Client: The target is transcription factor E: MLDNPLIQQVLFEVMEEDVVGFDVLNVLIDSNEVTDDEISRQLEVKLNNIRRILYKLYEARLVDYNREKDEETNWYTYTWKPSLEKLPALVVKKMKNILDELKKQLSTEENGMFFYCMGCELKFTFEDAMDMGFRCPQCGGVLHEYDNKKDMATIKEQIAYIEDEFNQNPLFFKY

The starting minibinder is: KPPPKVEITTRNGGVKRTVGDDLEDDKGPFHNFFKMKNAKGEPVNVNITIELDDDDTDRDRLRALQRAVKRARRLLQ

This is the structural model for those sequences.
Amino acid sequence: MLDNPLIQQVLFEVMEEDVVGFDVLNVLIDSNEVTDDEISRQLEVKLNNIRRILYKLYEARLVDYNREKDEETNWYTYTWKPSLEKLPALVVKKMKNILDELKKQLSTEENGMFFYCMGCELKFTFEDAMDMGFRCPQCGGVLHEYDNKKDMATIKEQIAYIEDEFNQNPLFFKY
Amino acid sequence: KPPPKVEITTRNGGVKRTVGDDLEDDKGPFHNFFKMKNAKGEPVNVNITIELDDDDTDRDRLRALQRAVKRARRLLQ
Repeated sequence: MLDNPLIQQVLFEVMEEDVVGFDVLNVLIDSNEVTDDEISRQLEVKLNNIRRILYKLYEARLVDYNREKDEETNWYTYTWKPSLEKLPALVVKKMKNILDELKKQLSTEENGMFFYCMGCELKFTFEDAMDMGFRCPQCGGVLHEYDNKKDMATIKEQIAYIEDEFNQNPLFFKY
Repeated sequence: KPPPKVEITTRNGGVKRTVGDDLEDDKGPFHNFFKMKNAKGEPVNVNITIELDDDDTDRDRLRALQRAVKRARRLLQ
């Protein structure tokens, strides 16, 4: 599961780009139930950082905790466990929004005219180029008409990348 | 071993900017899609493409992604 590229992207965002969160999830999966102290000790990461990652995962409903009574002390102990049943649904929801944006971008590219600044490598719509008098706002150079065939091909590849994963991976079939 | 090649594309309304490496082969790239905000709070669509090498581990590509996202945030400041 955690080796799937779309799942990795969504987890990367949930953890706000902290790649240690993948290590935290792996410890949880391997241990099934574990304290934040134990995760901190195993990974040699400050407890505060482990707690922040666990709270982000909890808010995303990707981990849960249990409260158990320690038989020796009669005190309650809190342990964390993975709860990954909803992860495929979260990935599908996130990626469907991205698909919608990519399809809008493709439609814009298919139906528009574009201009570029060769020196700055910036691309503008016709409307923006016209508002700027066909001069680059960064360098003042003349804007030239841009052939966007490669841009359309790239967007189509990005759409196919997501759709192929949804069609080929059993984790996503229900959606 | 050199780090994976990375291309970053940002789209803010009708303005597109591309920085990073020229990728030779789009077959099998690692595509990542983000919505970020610029300094004005305007939404910016960011695509990060990482060229995969057969020898790259998941950790290698996630670290390359982390570096690319930090670079993208600096571009949007």

How does it sit?

Consultant: Its third strand sets Phe33 among the target's Gln9, Ile98, Leu102, Gln158 and Ile162. Its helix covers target Phe12, Val19 and Phe22, while its second strand and the preceding loop pair with the backbone of target Lys123 and Thr125. All structures and binding effects here are computed and would need experimental confirmation.

Client: Does the first step, F30R with N32Y, damage binding?

Consultant: It doesn't; predicted binding is stable. Both new third-strand side chains keep the old contacts and hydrogen-bond to target Gln8, but binder Asp58 loses its bond there, perhaps cancelling the gain. The start remains the running best.

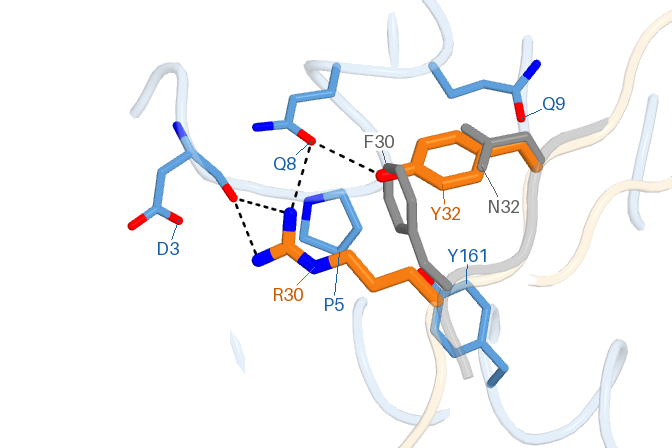
F30R and N32Y near target Pro5, Gln8 and Gln9, with old side chains gray, new ones orange and target residues blue. These views use one predicted model apiece and draw its polar contacts as dashes; some don't hold up in repeat predictions, and the text doesn't count them.

Client: Does the F33S, L62M variant bind more tightly than the running best?

Consultant: No, far less tightly by prediction, with no reliable placement. Serine probably cannot fill the largely hydrophobic site of binder Phe33, though replacing Leu62, the helix's contact with target Phe22, may also matter.

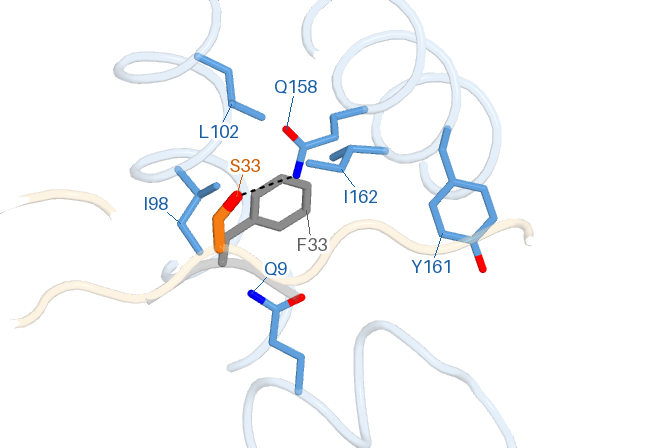
F33S among target Gln9, Ile98, Leu102 and Ile162.

Client: Would G14Y, K35R and R59Y make binding weaker or stronger?

Consultant: Far weaker, the predictions say. Binder Arg35 keeps the salt bridge to target Glu101, while Tyr59 trades the one to target Asp23 for a hydrogen bond. In the binder's loop, Tyr14 meets target Phe124, but the backbone bonds to target Lys123 and Thr125 disappear, a plausible cost.

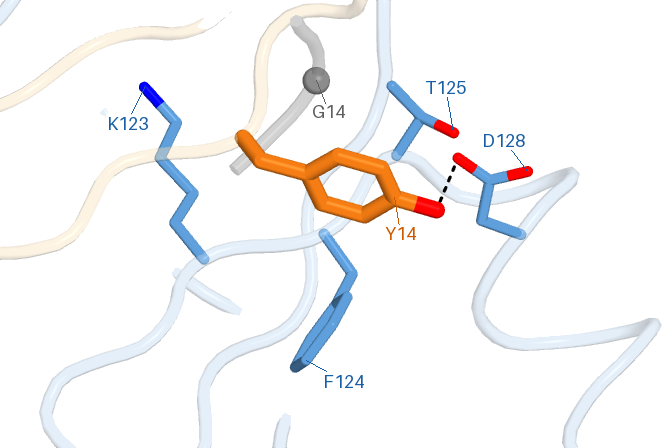
G14Y beside target Lys123, Phe124 and Thr125.

Client: Pick the word for binding with R59E and Q66W: stronger or weaker?

Consultant: Weaker, as modelled. On the binder's helix, Glu59 loses the salt bridge to target Asp23, whose charge it now shares. Trp66 still covers target Phe12 and Val19 but lacks glutamine's hydrogen bond to the target's Glu17 backbone. Either loss could contribute.

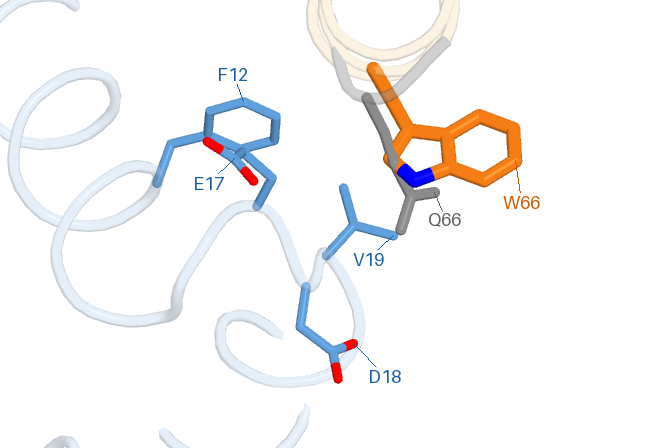
Q66W near target Phe12, Glu17 and Val19.

Client: Does G14H alone damage binding?

Consultant: It does; predicted binding suffers badly. Histidine rests against target Lys123 and Phe124, yet the backbone bonds to target Lys123 and Thr125 vanish, as in the tyrosine variant. This pairing seems to need glycine's small size or flexibility.

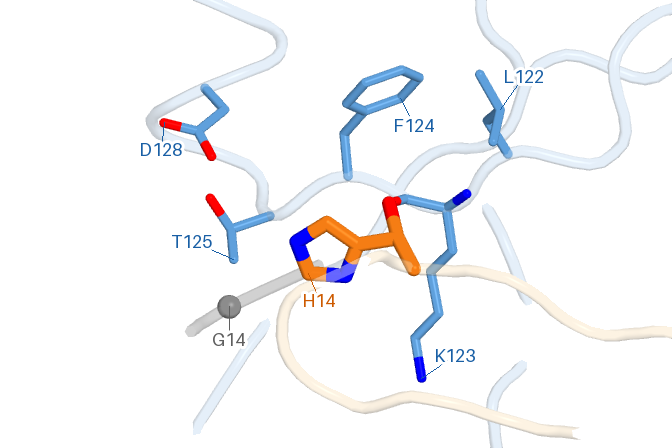
G14H near target Lys123, Phe124 and Thr125, with the old binder laid onto the new pose.

Client: Does V15Y bind more tightly than the running best?

Consultant: Yes, it is predicted to, and it becomes the running best. This second-strand position still contacts target Phe124, now with a broader aromatic surface. Binder His31 also gains a backbone hydrogen bond to target Tyr161, and binder Phe33 reaches target Met95, so the benefit may be partly indirect.

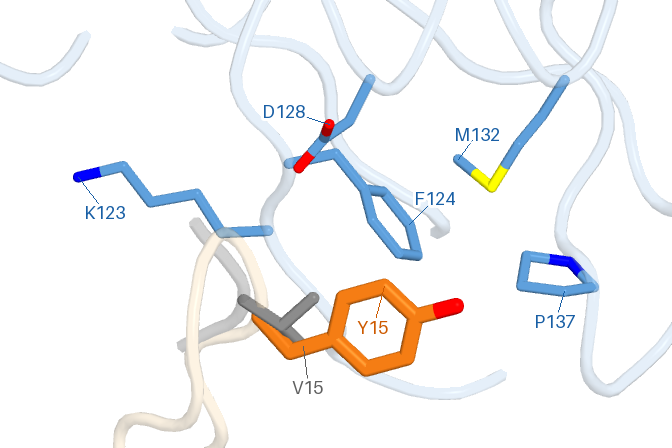
V15Y near target Phe124, Met132 and Pro137.

Client: Would R61N with L62Q bind more weakly or more strongly?

Consultant: Far more weakly, by prediction, without a dependable pose. Binder Arg61 only grazes the target, whereas Leu62 lies against target Gln8 and Phe22. Making that hydrophobic helix contact polar is a likely cause, though this step doesn't isolate it.

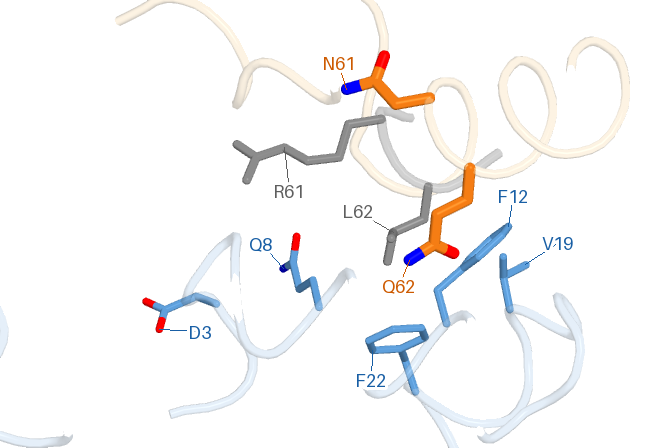
R61N and L62Q laid onto the earlier design's pose, near target Asp3, Gln8 and Phe22.

Client: Stronger or weaker for R17L, H31S and L62W?

Consultant: Far weaker, as computed, and the new contacts are uncertain. Beforehand, binder Arg17 touches target Leu122, and His31 touches target Gln158 and Tyr161. Serine may leave a gap, and tryptophan may crowd the space by target Phe22.

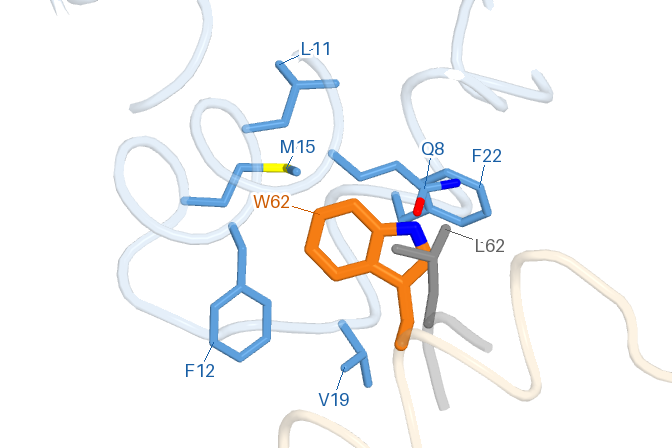
L62W near target Gln8, Phe12 and Phe22.

Client: Assess whether G28K damages binding.

Consultant: It doesn't; modelled binding is stable. Neither glycine nor lysine makes lasting target contact from this loop, which may explain the tolerance. The running best keeps glycine.

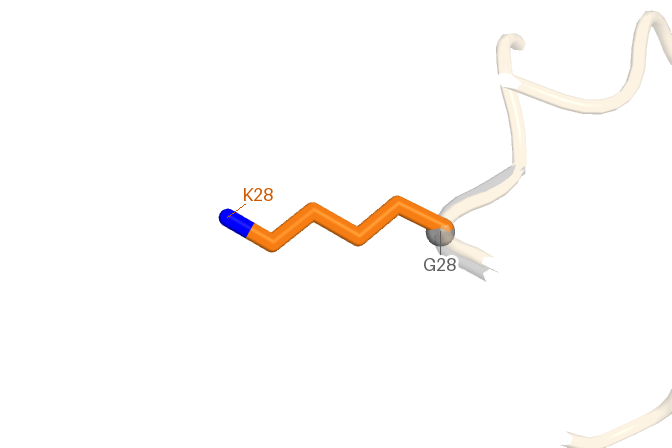
G28K, with no target residue close enough to draw.

Client: Do F34V, D58P and R73L tighten binding?

Consultant: No, predicted binding is much looser. The smaller Val34 on the binder's third strand loses target Phe12 and Glu13. On its helix, Pro58 touches target Asp3 instead of hydrogen-bonding to Gln8, and uncharged Leu73 loses the salt bridge to target Glu17. Their shares cannot be separated.

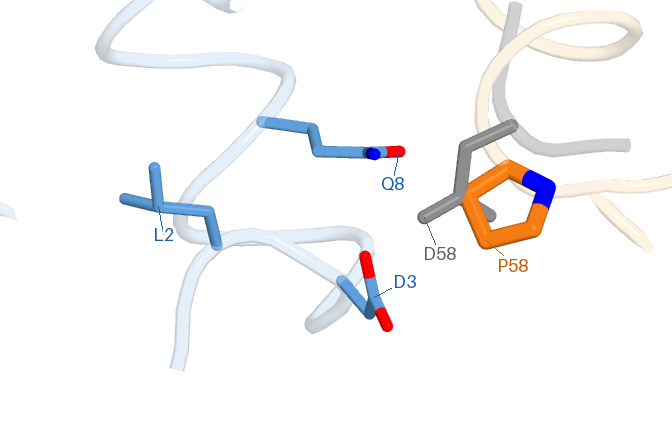
D58P near target Leu2, Asp3 and Gln8.

Client: Would Y15E, Q66M and R73V weaken or strengthen it?

Consultant: Weaken it, going by the predictions. Binder Glu15 only brushes target Lys123 and Phe124. Met66 keeps target Phe12 but loses Val19, and neither it nor binder Val73 retains the polar link to target Glu17, as expected of nonpolar replacements.

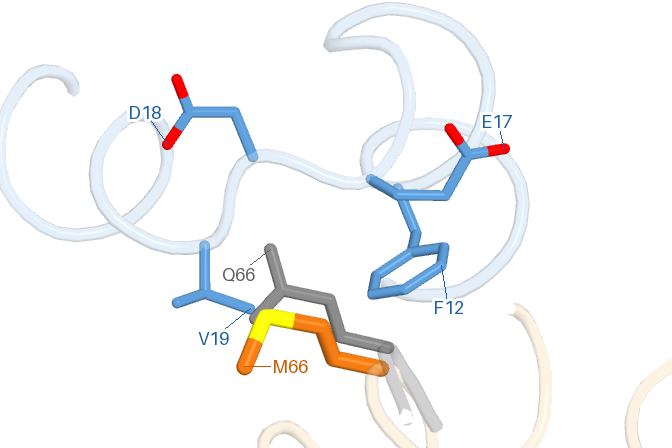
Q66M beside target Phe12, Glu17 and Val19.

Client: Which word fits P29K with R63Y: stronger or weaker?

Consultant: Stronger, as predicted, and both join V15Y in the running best. On the binder's third strand, Lys29 skims target Glu157 and Tyr161, as proline does. On its helix, Tyr63 settles against target Val19, which arginine hardly reaches. A ring covering that hydrophobic side chain plausibly helps, but neither mutation is tested alone.

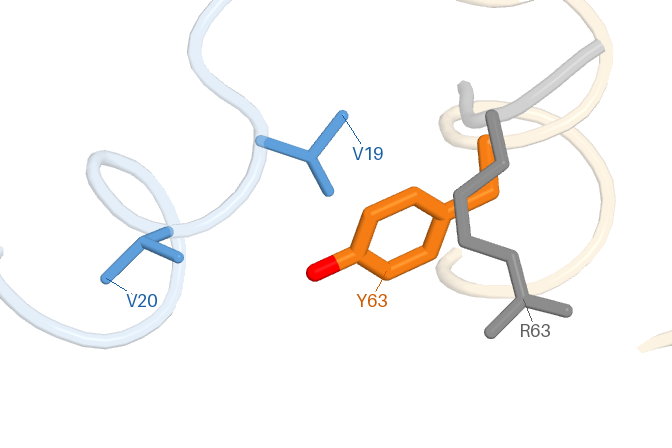
R63Y beside target Val19 and Val20.

Client: Does H31F harm binding?

Consultant: It doesn't; computed binding is about level, and histidine stays. Phenylalanine keeps target Gln158 and Tyr161 and adds Glu157, but the backbone hydrogen bond to Tyr161 goes. The effects may offset each other.

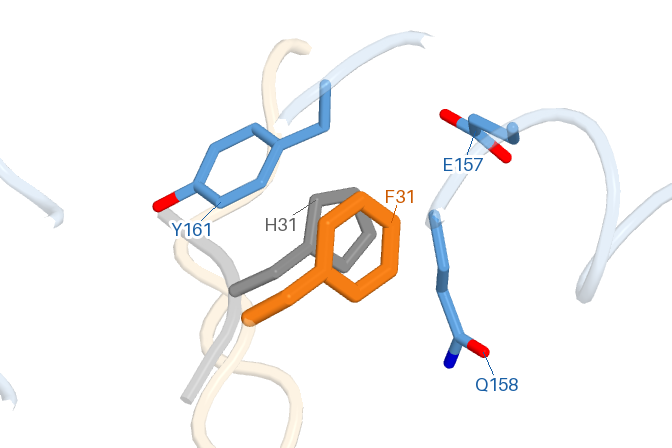
H31F near target Glu157, Gln158 and Tyr161.

Client: Does the H31Q, F33M, Q66A variant bind more tightly?

Consultant: No, it is expected to bind less tightly. Binder Gln31 loses target Tyr161. Met33 keeps target Ile98 and Leu102 and adds Glu101, but loses Met95, Gln158 and Ile162. Binder Ala66 no longer reaches target Val19 or Glu17. New polar contacts elsewhere apparently cannot compensate.

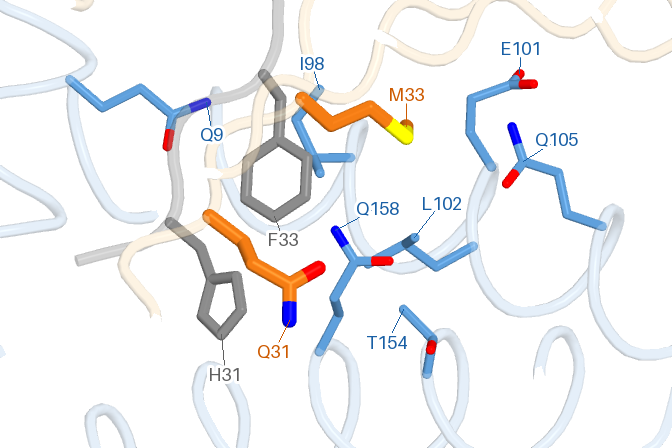
F33M and H31Q near target Ile98, Leu102 and Gln158.

Client: Would Y15V, K16T and G28K make binding weaker or stronger?

Consultant: Stronger, by prediction, so all three carry forward. Going into this step, binder Tyr15 has shifted to target Glu121 and Leu122, and Lys16 forms a salt bridge with target Asp151. Now Val15 returns to target Phe124, while binder Thr16 and Gly14 restore the backbone bonds to target Lys123 and Thr125. Threonine suits strands and removes a positive charge near target Lys123, which may help, though its effect isn't isolated. Binder Lys28 makes no persistent contact.

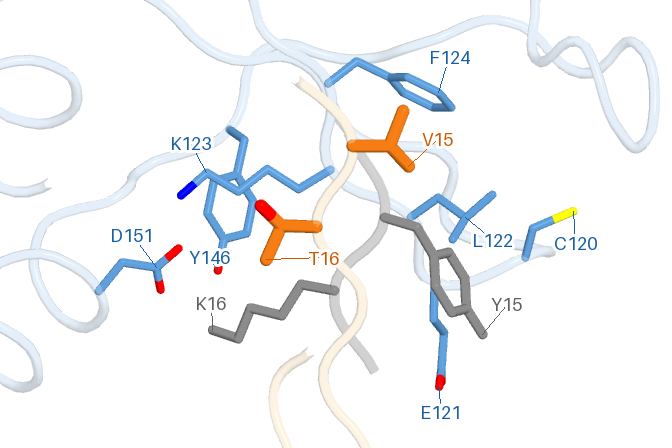
Y15V and K16T near target Glu121, Lys123, Phe124 and Asp151.

Client: Which design is best overall?

Consultant: The one carrying K16T, G28K, P29K and R63Y. It is predicted to bind far better than the start, with a confidently modelled interface: KPPPKVEITTRNGGVTRTVGDDLEDDKKKFHNFFKMKNAKGEPVNVNITIELDDDDTDRDRLYALQRAVKRARRLLQ

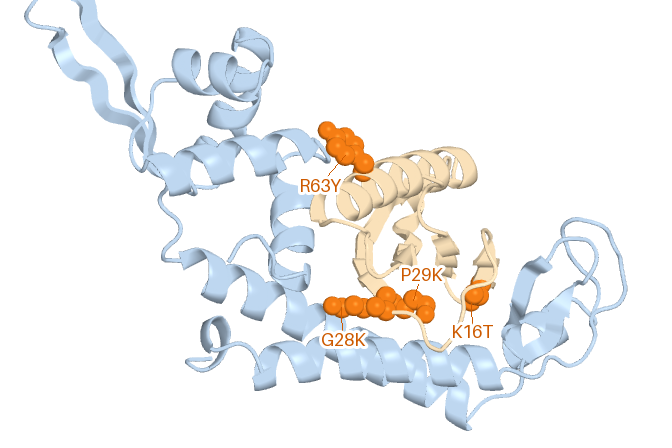
The final complex, with the target pale blue, the binder pale orange and side chains that differ from the start as orange spheres.

Client: What does this target want from a binder?

Consultant: The predictions favor three contact regions. On the binder's third strand, they favor Phe33 against target Ile98, Leu102 and Ile162, Phe34 against target Phe12, and a ring, histidine or phenylalanine, at position 31.

On the binder's helix, they favor Leu62 and Tyr63 over the target's Phe22 and Val19 patch, with polar partners around it: Arg59 for target Asp23, and Gln66 and Arg73 for target Glu17.

Along target Lys123 to Thr125, they favor backbone pairing, supported by binder Gly14, Val15 and Thr16.

They argue most directly against bulk at binder position 14. From combined mutations, they also disfavor shrinking the third-strand rings, replacing Leu62 and stripping the helix of its polar links.